An isoleucine lies exposed on a helix of 4a-hydroxytetrahydrobiopterin dehydratase from Alphaproteobacteria. With a nearby phenylalanine and leucine it forms a nonpolar patch, bordered by acidic side chains and arginines. The binder is a nanobody, and both chains are numbered sequentially, without an antibody numbering scheme.

Target sequence: MTQATECVPCSEGTGVLDQARIEEGLESLPGWEQRDNTIFKRYAFKGFAKATQMANLVAWHSDKMGHHADISFGWGYCEVVYTSHEAGGLTENDFLCAIRLEALLD

Starting nanobody: QVQLQESGGGLVQAGGSLRLSCTTSGFTSSIEILSWFRQAPGEEREFVGRILKLASRGRYADSVKGRFTISRDNAKNTFYLQMNSLKTEDTAVYYCAAFSIEGVRQYWGQGTQVTVSS

Predicted complex (target, then binder):
């Protein structure tokens, strides 16, 4: 049984992480990288169907968490990007979503 | 105060096994990620493996995959790194690191030395 929505709704400027916190979070999430005010991971697959399946999983996960990734995919890949648009940067929610997504794959 | 204490390091012959422990205390929120890293002299710290709070299995660097396993004993607030089929290249100081989502903080132990002799 997965938990209900774990992410807290963001408000402008609240909970935005400084660079030191972002770097600490990324140390524990191999494969996740920072790009501007986002964190992302590009998952590699053989073929198109597996990439599509990953995108659907992330979509379901996003709805479950109440915090949504930007998802792109094509033949052989799916890229997942988190940021907190309403906060104007990266927050704990972005890292929690990444962690919970990784737990689904572990 | 948050503390991580590694133990179980030592000298072991190549091909042998060793189990490291990481005892945690003082956390006010749950540990979301428990990771093991290692550092050989003159090298950068290297990711070894991790286990997520909600996962039943760990994930590992290619160099140790199939040989190392992370497990936990929640009753003892302890995580383990079981190292099998050890190689001289595994010689390093091993660190456990615990990630807490609150404040997005990673906490580190002091390290335990593992030396693999041929």
């Amino acid at each position: 049984m997965t938990q209900a929505t774990e992410c807290v709704p963001c408000s402008e400027g609240t909970g935005v992480l400084d660079q030191a916190r972002i770097e600490e979070g990324l140390e524990s999430l191999p494969g996740w990288e920072q790009r501007d005010n986002t964190i992302f991971k590009r998952y590699a697959f053989k073929g198109f169907a597996k990439a599509t399946q990953m995108a659907n999983l992330v979509a379901w996960h996003s709805d479950k968490m109440g915090h949504h990734a930007d998802i792109s995919f094509g033949w052989g890949y799916c890229e997942v990007v988190y940021t907190s648009h309403e906060a104007g940067g990266l927050t704990e929610n972005d890292f929690l979503c990444a962690i919970r997504l990784e737990a689904l794959l572990d | 105060q948050v503390q991580l204490q590694e133990s179980g390091g030592g000298l072991v012959q190549a091909g042998g096994s060793l189990r490291l422990s990481c005892t945690t205390s003082g956390f006010t929120s749950s540990i979301e990620i428990l990771s093991w890293f290692r550092q050989a002299p003159g090298e950068e710290r290297e990711f070894v493996g991790r286990i997520l709070k909600l996962a039943s299995r760990g994930r590992y660097a290619d160099s140790v995959k199939g040989r190392f396993t992370i497990s936990r004993d929640n009753a003892k607030n302890t995580f383990y790194l079981q190292m099998n089929s050890l190689k001289t290249e595994d010689t390093a100081v091993y660190y456990c690191a615990a990630f807490s989502i609150e404040g997005v903080r990673q906490y580190w132990g002091q390290g335990t030395q593992v030396t693999v002799s041929s």

At the outset, binder I33 in CDR1 and F99 in CDR3 rest against that isoleucine, target I99. The binder's CDR3 also covers target F95 and L96, while CDR2 meets the end of the target chain around E102 and D106. Each design is made from the incumbent, the best sequence so far, and judged against it. All structures and all effects of mutation are computed predictions, not measurements.

## Design 1: E102S

Predicted engagement of the target by the E102S variant wanes sharply. Binder E102 in CDR3 only grazes target E92, yet with serine there the nanobody cannot be placed reliably. So slight a contact does not explain the loss.

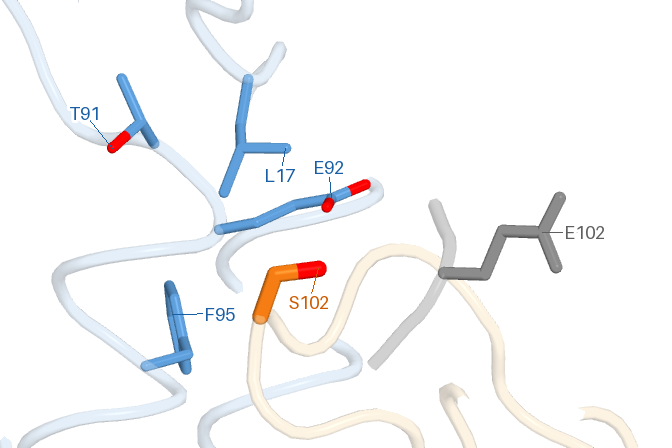
E102S is laid onto the earlier pose near target E92 and F95, with the old side chain gray, the new one orange and target residues blue. The close-ups each come from a single predicted structure, whose polar contacts are dashed; the text follows the consensus of the predictions, so the two can differ.

## Design 2: E32Q and R50L

The E32Q, R50L variant has far lower predicted affinity than the incumbent. Binder E32 forms a salt bridge with target R100, and binder R50 pairs with target E102 and D106. Neutral replacements cannot keep these charge pairs, and no dependable complex emerges, although either mutation could be responsible.

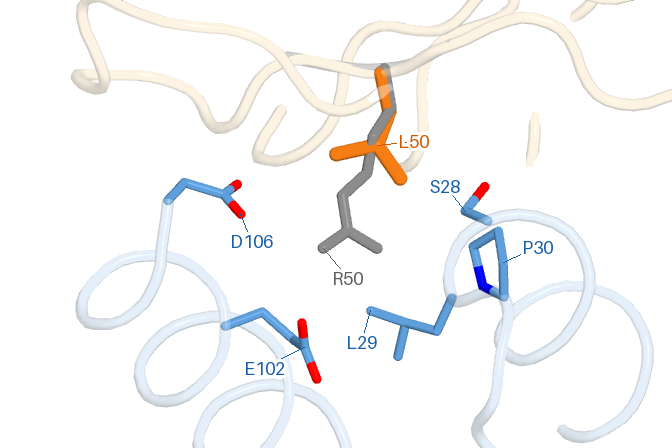
R50L is overlaid on the earlier pose beside target E102 and D106.

## Design 3: R57T and Q106L

Together, R57T and Q106L make predicted binding stronger, and this design becomes the incumbent. Binder position 57 in CDR2 skims target D106 before and after. In CDR3, binder L106 gives up the glutamine's hydrogen bond to target S28, keeps the backbone hydrogen bond to E24 and lies against E27. Covering the nonpolar stem of that glutamate may be the benefit, but neither mutation is tested alone.

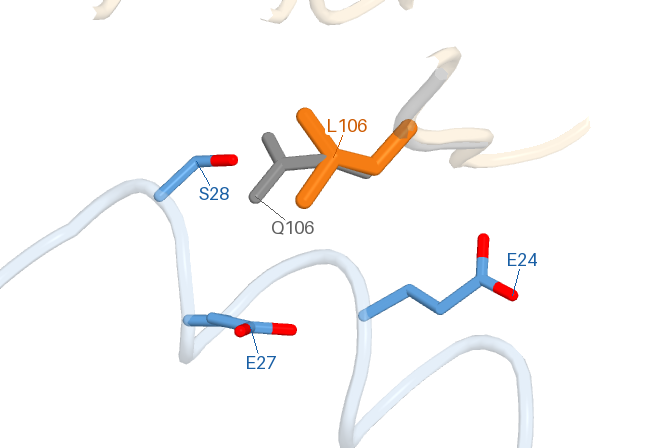
Q106L is shown with target E24, E27 and S28.

## Design 4: I33W and F99R

The computed verdict on I33W with F99R is greatly reduced binding. Binder I33 and F99 both press on target S28 and I99, whereas the variant has no trustworthy placement. Tryptophan may crowd this central space, and arginine may bury a charge in it.

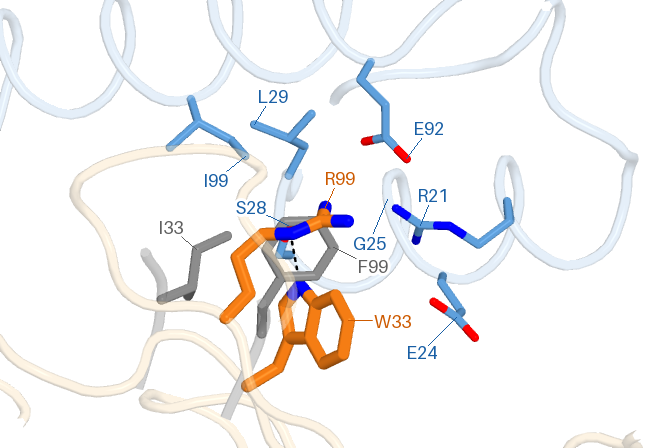
I33W and F99R appear near target G25, S28, L29 and I99.

## Design 5: E32A and L52E

Modelled engagement by the E32A, L52E variant falls steeply. Binder A32 loses both the packing on target I99 and the salt bridge to R100. In CDR2, binder L52 lies on target E102 and A103; glutamate retains A103 but brings negative charge close to D106. The bridge from binder R50 to target D106 also disappears. Lost packing and repulsion are both plausible causes.

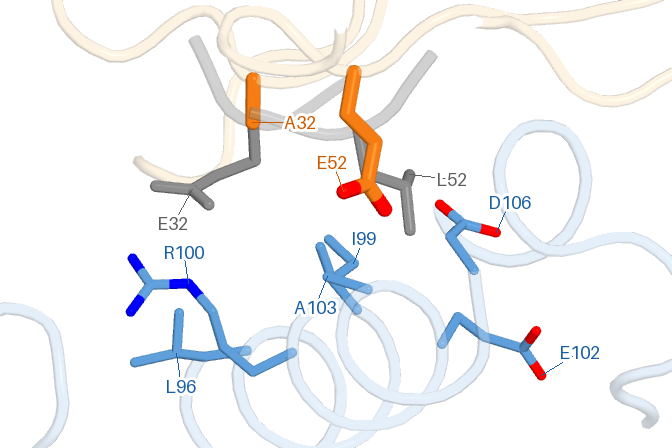
E32A and L52E are shown with target I99, R100, A103 and D106.

## Design 6: E32R

Variant E32R is similar to the incumbent in predicted affinity and is not adopted. The arginine still leans on target I99, although it now faces a like charge in target R100. The original salt bridge therefore seems dispensable, and the packing of a long side chain may matter more.

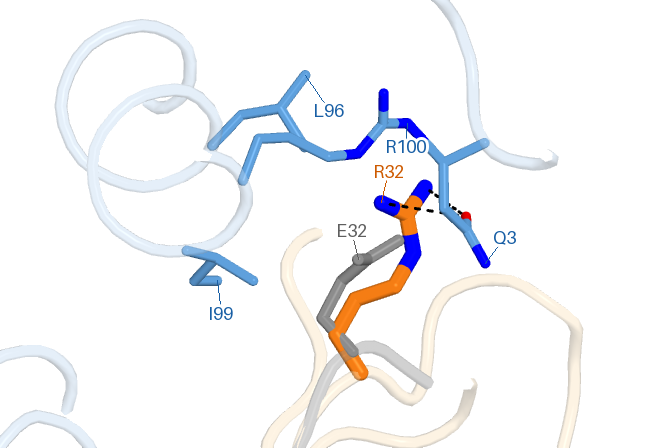
E32R is shown beside target L96, I99 and R100.

## Design 7: F99L and L106R

F99L with L106R makes predicted binding much weaker. In the incumbent, binder F99 covers target G25, S28 and I99, and binder L106 rests on target E27. Although arginine might seem suited to the acidic residues nearby, the variant finds no convincing position. This design alone cannot separate the two mutations.

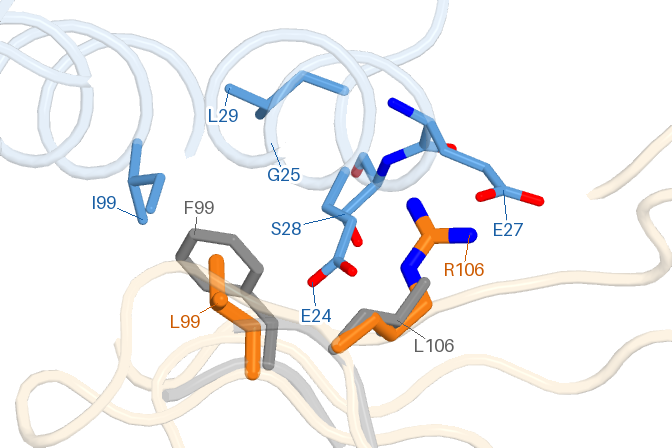
F99L and L106R are laid onto the earlier pose by target E24, E27, S28 and I99.

## Design 8: I101S

The predicted verdict on I101S is severely reduced binding. Binder I101 in CDR3 spans target F95 and L96, while serine reaches only L96. A small polar side chain probably leaves too much of the hydrophobic patch uncovered.

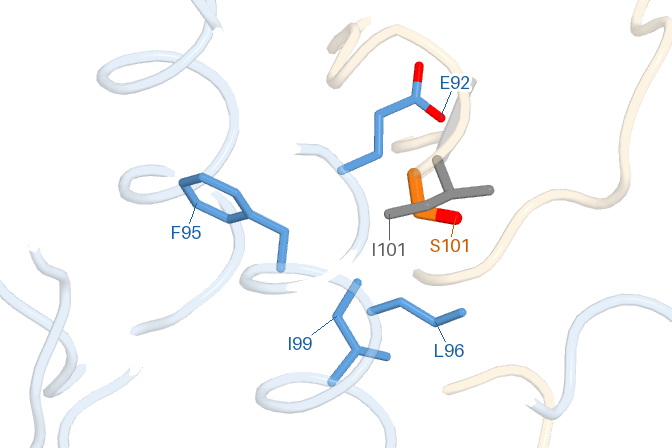
I101S is shown against target F95 and L96.

## Design 9: I33M

Computed engagement by the I33M variant wanes. Binder I33 touches target S28, L29 and I99, but methionine keeps only S28. Elsewhere, binder I101 gains contact with target E92, while binder F47 and A55 lose their packing on target P30 and D106, respectively. An unbranched chain seems to fit this space less well.

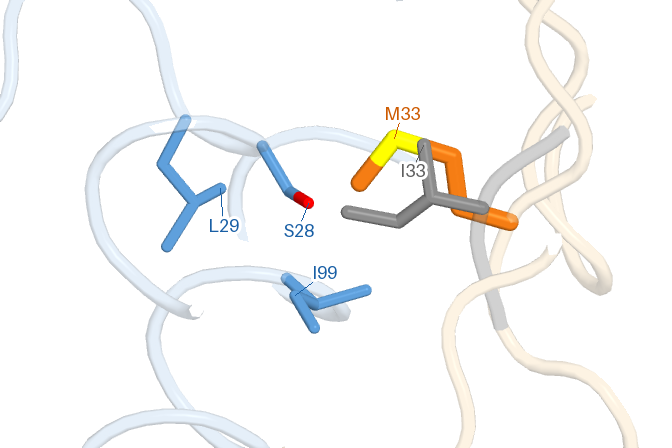
I33M is shown among target S28, L29 and I99.

## Design 10: I101A and V104D

For the I101A, V104D variant, expected affinity is far below the incumbent's. Binder V104 in CDR3 nestles among target L17, R21, E92 and F95, adjoining the patch under binder I101. The variant yields no reliable complex. Alanine removes nonpolar surface and aspartate would put an acid beside target E92, so both may contribute.

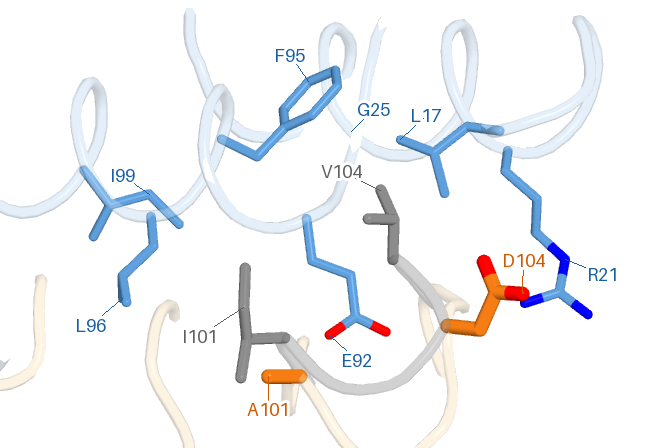
I101A and V104D are overlaid on the earlier pose near target L17, E92, F95 and L96.

## Design 11: R50W and F99H

R50W and F99H together make modelled binding much weaker, leaving the nanobody's position uncertain. Tryptophan cannot replace the salt bridges from binder R50 to target E102 and D106, and histidine offers a more polar ring to target I99. Their separate costs are unknown.

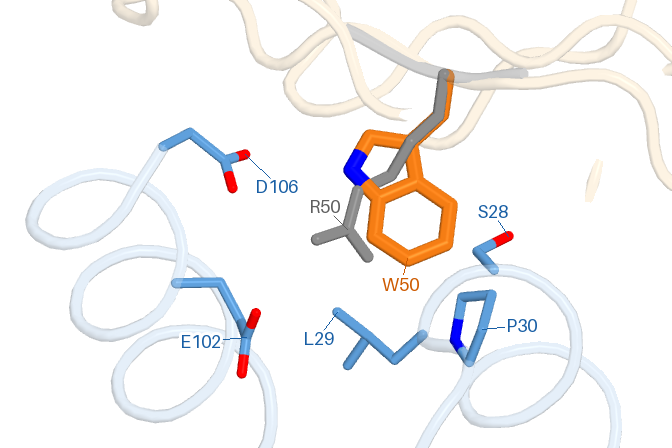
R50W is laid onto the earlier pose near target P30, E102 and D106.

## Design 12: F99L

The computed verdict on F99L is improved binding, and it joins the incumbent. Where phenylalanine presses on target G25, S28 and I99, leucine only brushes E24, G25 and I99. These lighter contacts do not explain the gain, though less bulk may ease the fit. Design 7 differs from this one only by L106R, which implicates that arginine in its loss.

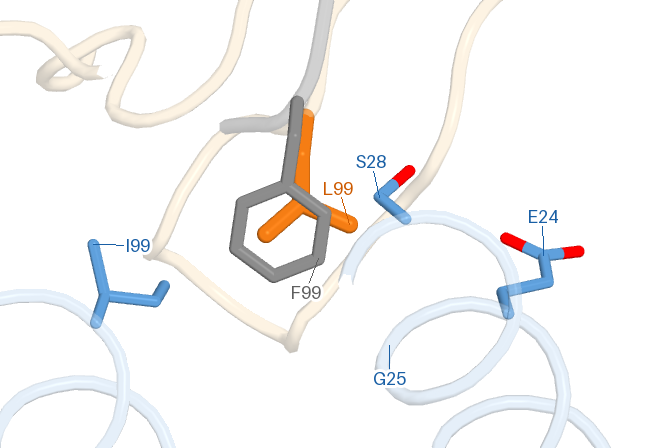
F99L is shown with target E24, G25, S28 and I99.

## Design 13: T28I and I33V

Predicted engagement by the T28I, I33V variant intensifies, and both CDR1 mutations are carried forward. Binder position 28 makes no lasting target contact in either form. Binder V33 releases target L29 but holds S28 and I99, and binder L99 now settles onto target G25 and S28. The shorter branched residue may let its neighbour seat better, although a contribution from T28I cannot be excluded.

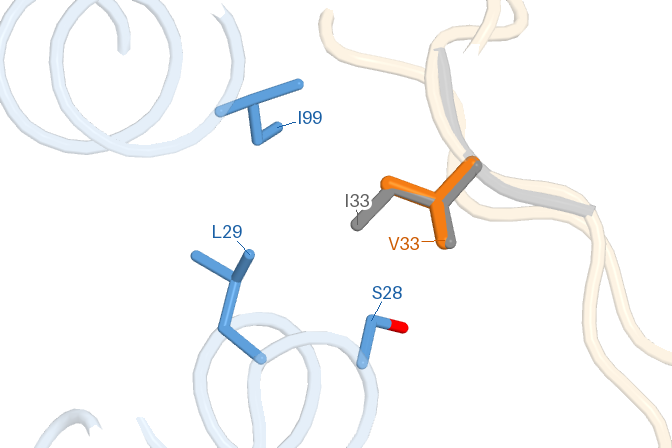
I33V is shown among target S28, L29 and I99.

## Design 14: R59G

Variant R59G has about the same predicted affinity as the incumbent, which stays. Binder R59 in CDR2 lies against target D106 and forms a salt bridge with it; glycine does neither. The bridge may be redundant because binder R50 pairs with the same aspartate.

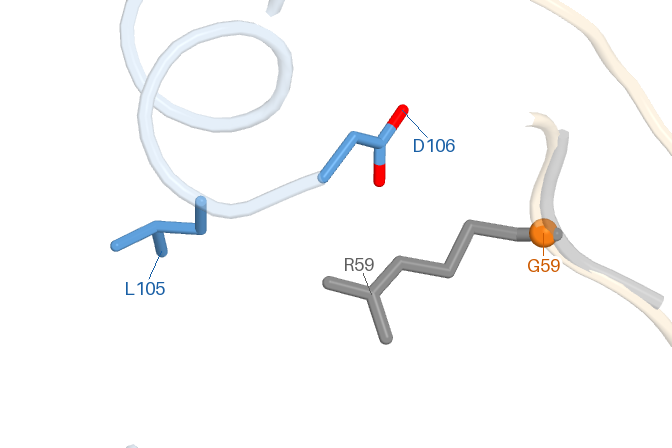
R59G is shown beside target L105 and D106.

## Design 15: R105E

R105E makes predicted binding far weaker. Binder R105 in CDR3 lies along target R21 despite their like charges, so reversal looks attractive, yet it leaves no credible bound arrangement. Glutamate may be repelled by nearby target E24, or may lack the reach to pack as arginine does.

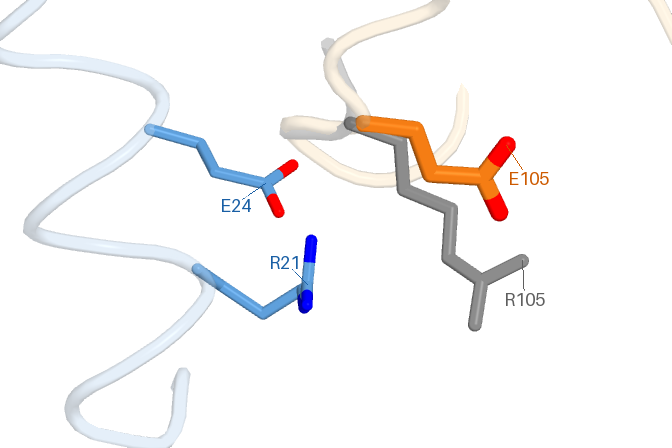
R105E is overlaid on the earlier pose with target R21 and E24.

## Design 16: R50H and I101N

The modelled verdict on R50H with I101N is greatly reduced binding, with no well-defined complex. Histidine, shorter and mostly neutral, is unlikely to bridge target E102 and D106, while asparagine brings a polar amide to target F95 and L96. The result agrees with I101S but isolates neither mutation.

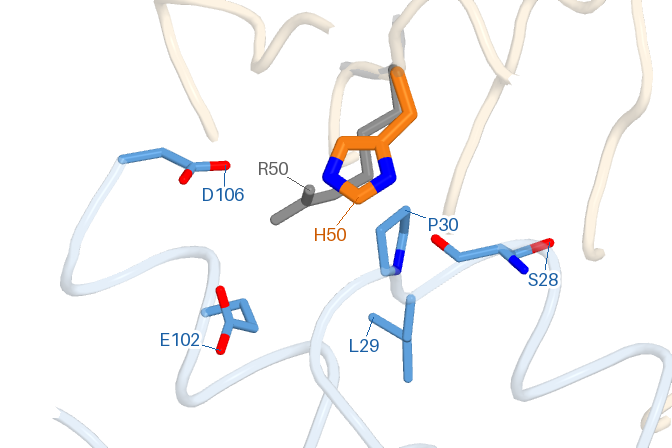
R50H is laid onto the earlier pose beside target E102 and D106.

## Design 17: A55G and G103S

Predicted engagement by the A55G, G103S variant persists essentially unchanged, and neither mutation is kept. In CDR2, binder G55 loosens the alanine's contact with target A103 and D106. In CDR3, binder S103 retains the hydrogen bond to target E92, presumably because it is made through the backbone.

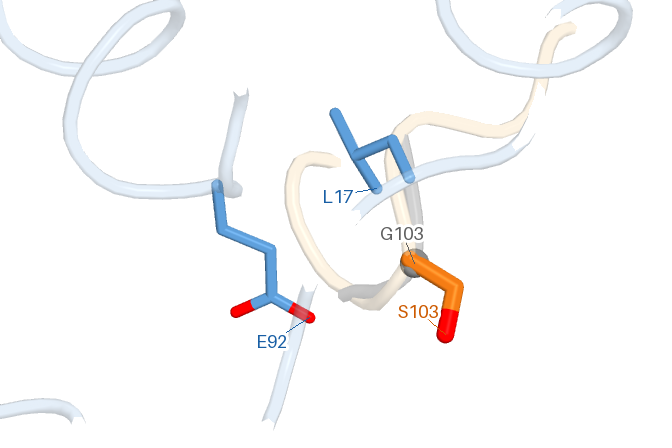
G103S is shown with target L17 and E92.

## The resulting nanobody

Design 13 is the best overall. It carries T28I, I33V, R57T, F99L and Q106L, and is predicted to bind far better than the starting nanobody, through a confidently modelled interface.

Final sequence: QVQLQESGGGLVQAGGSLRLSCTTSGFISSIEVLSWFRQAPGEEREFVGRILKLASTGRYADSVKGRFTISRDNAKNTFYLQMNSLKTEDTAVYYCAALSIEGVRLYWGQGTQVTVSS

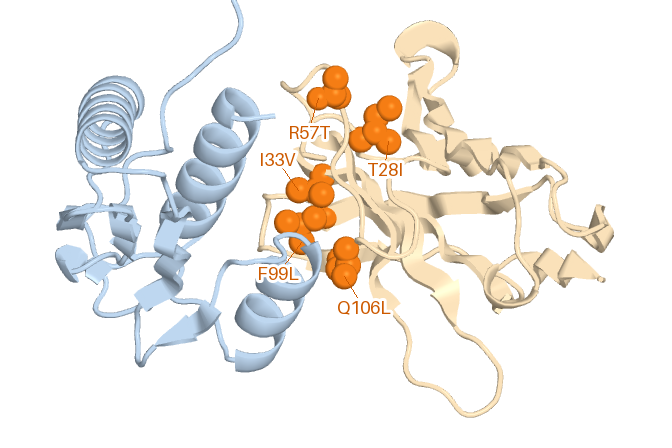
The final complex shows the target in pale blue and the binder in pale orange, with side chains that differ from the start as orange spheres.

The predictions favor nonpolar side chains of moderate size at the centre. Binder position 33 suits a compact branched residue against target S28 and I99, with valine in the best design, and binder position 99 prefers leucine to phenylalanine. Binder I101 should remain hydrophobic and large enough to span target F95 and L96. Binder V104 probably needs to stay nonpolar too, though it is never changed alone.

At the rim, the predictions favor binder R105 against target R21 and binder L106 against target E27. Binder R50, facing target E102 and D106, is worth keeping: every design replacing it fares much worse, albeit always with a second mutation. The salt bridges from binder E32 and R59 each appear optional.

The clearest things to avoid in the binder are methionine at 33, serine at 101 or 102, glutamate at 105 and arginine at 106. Paired mutations also caution against added bulk or charge in the centre, and against acids at binder positions 52 and 104, where the target already presents negative charge.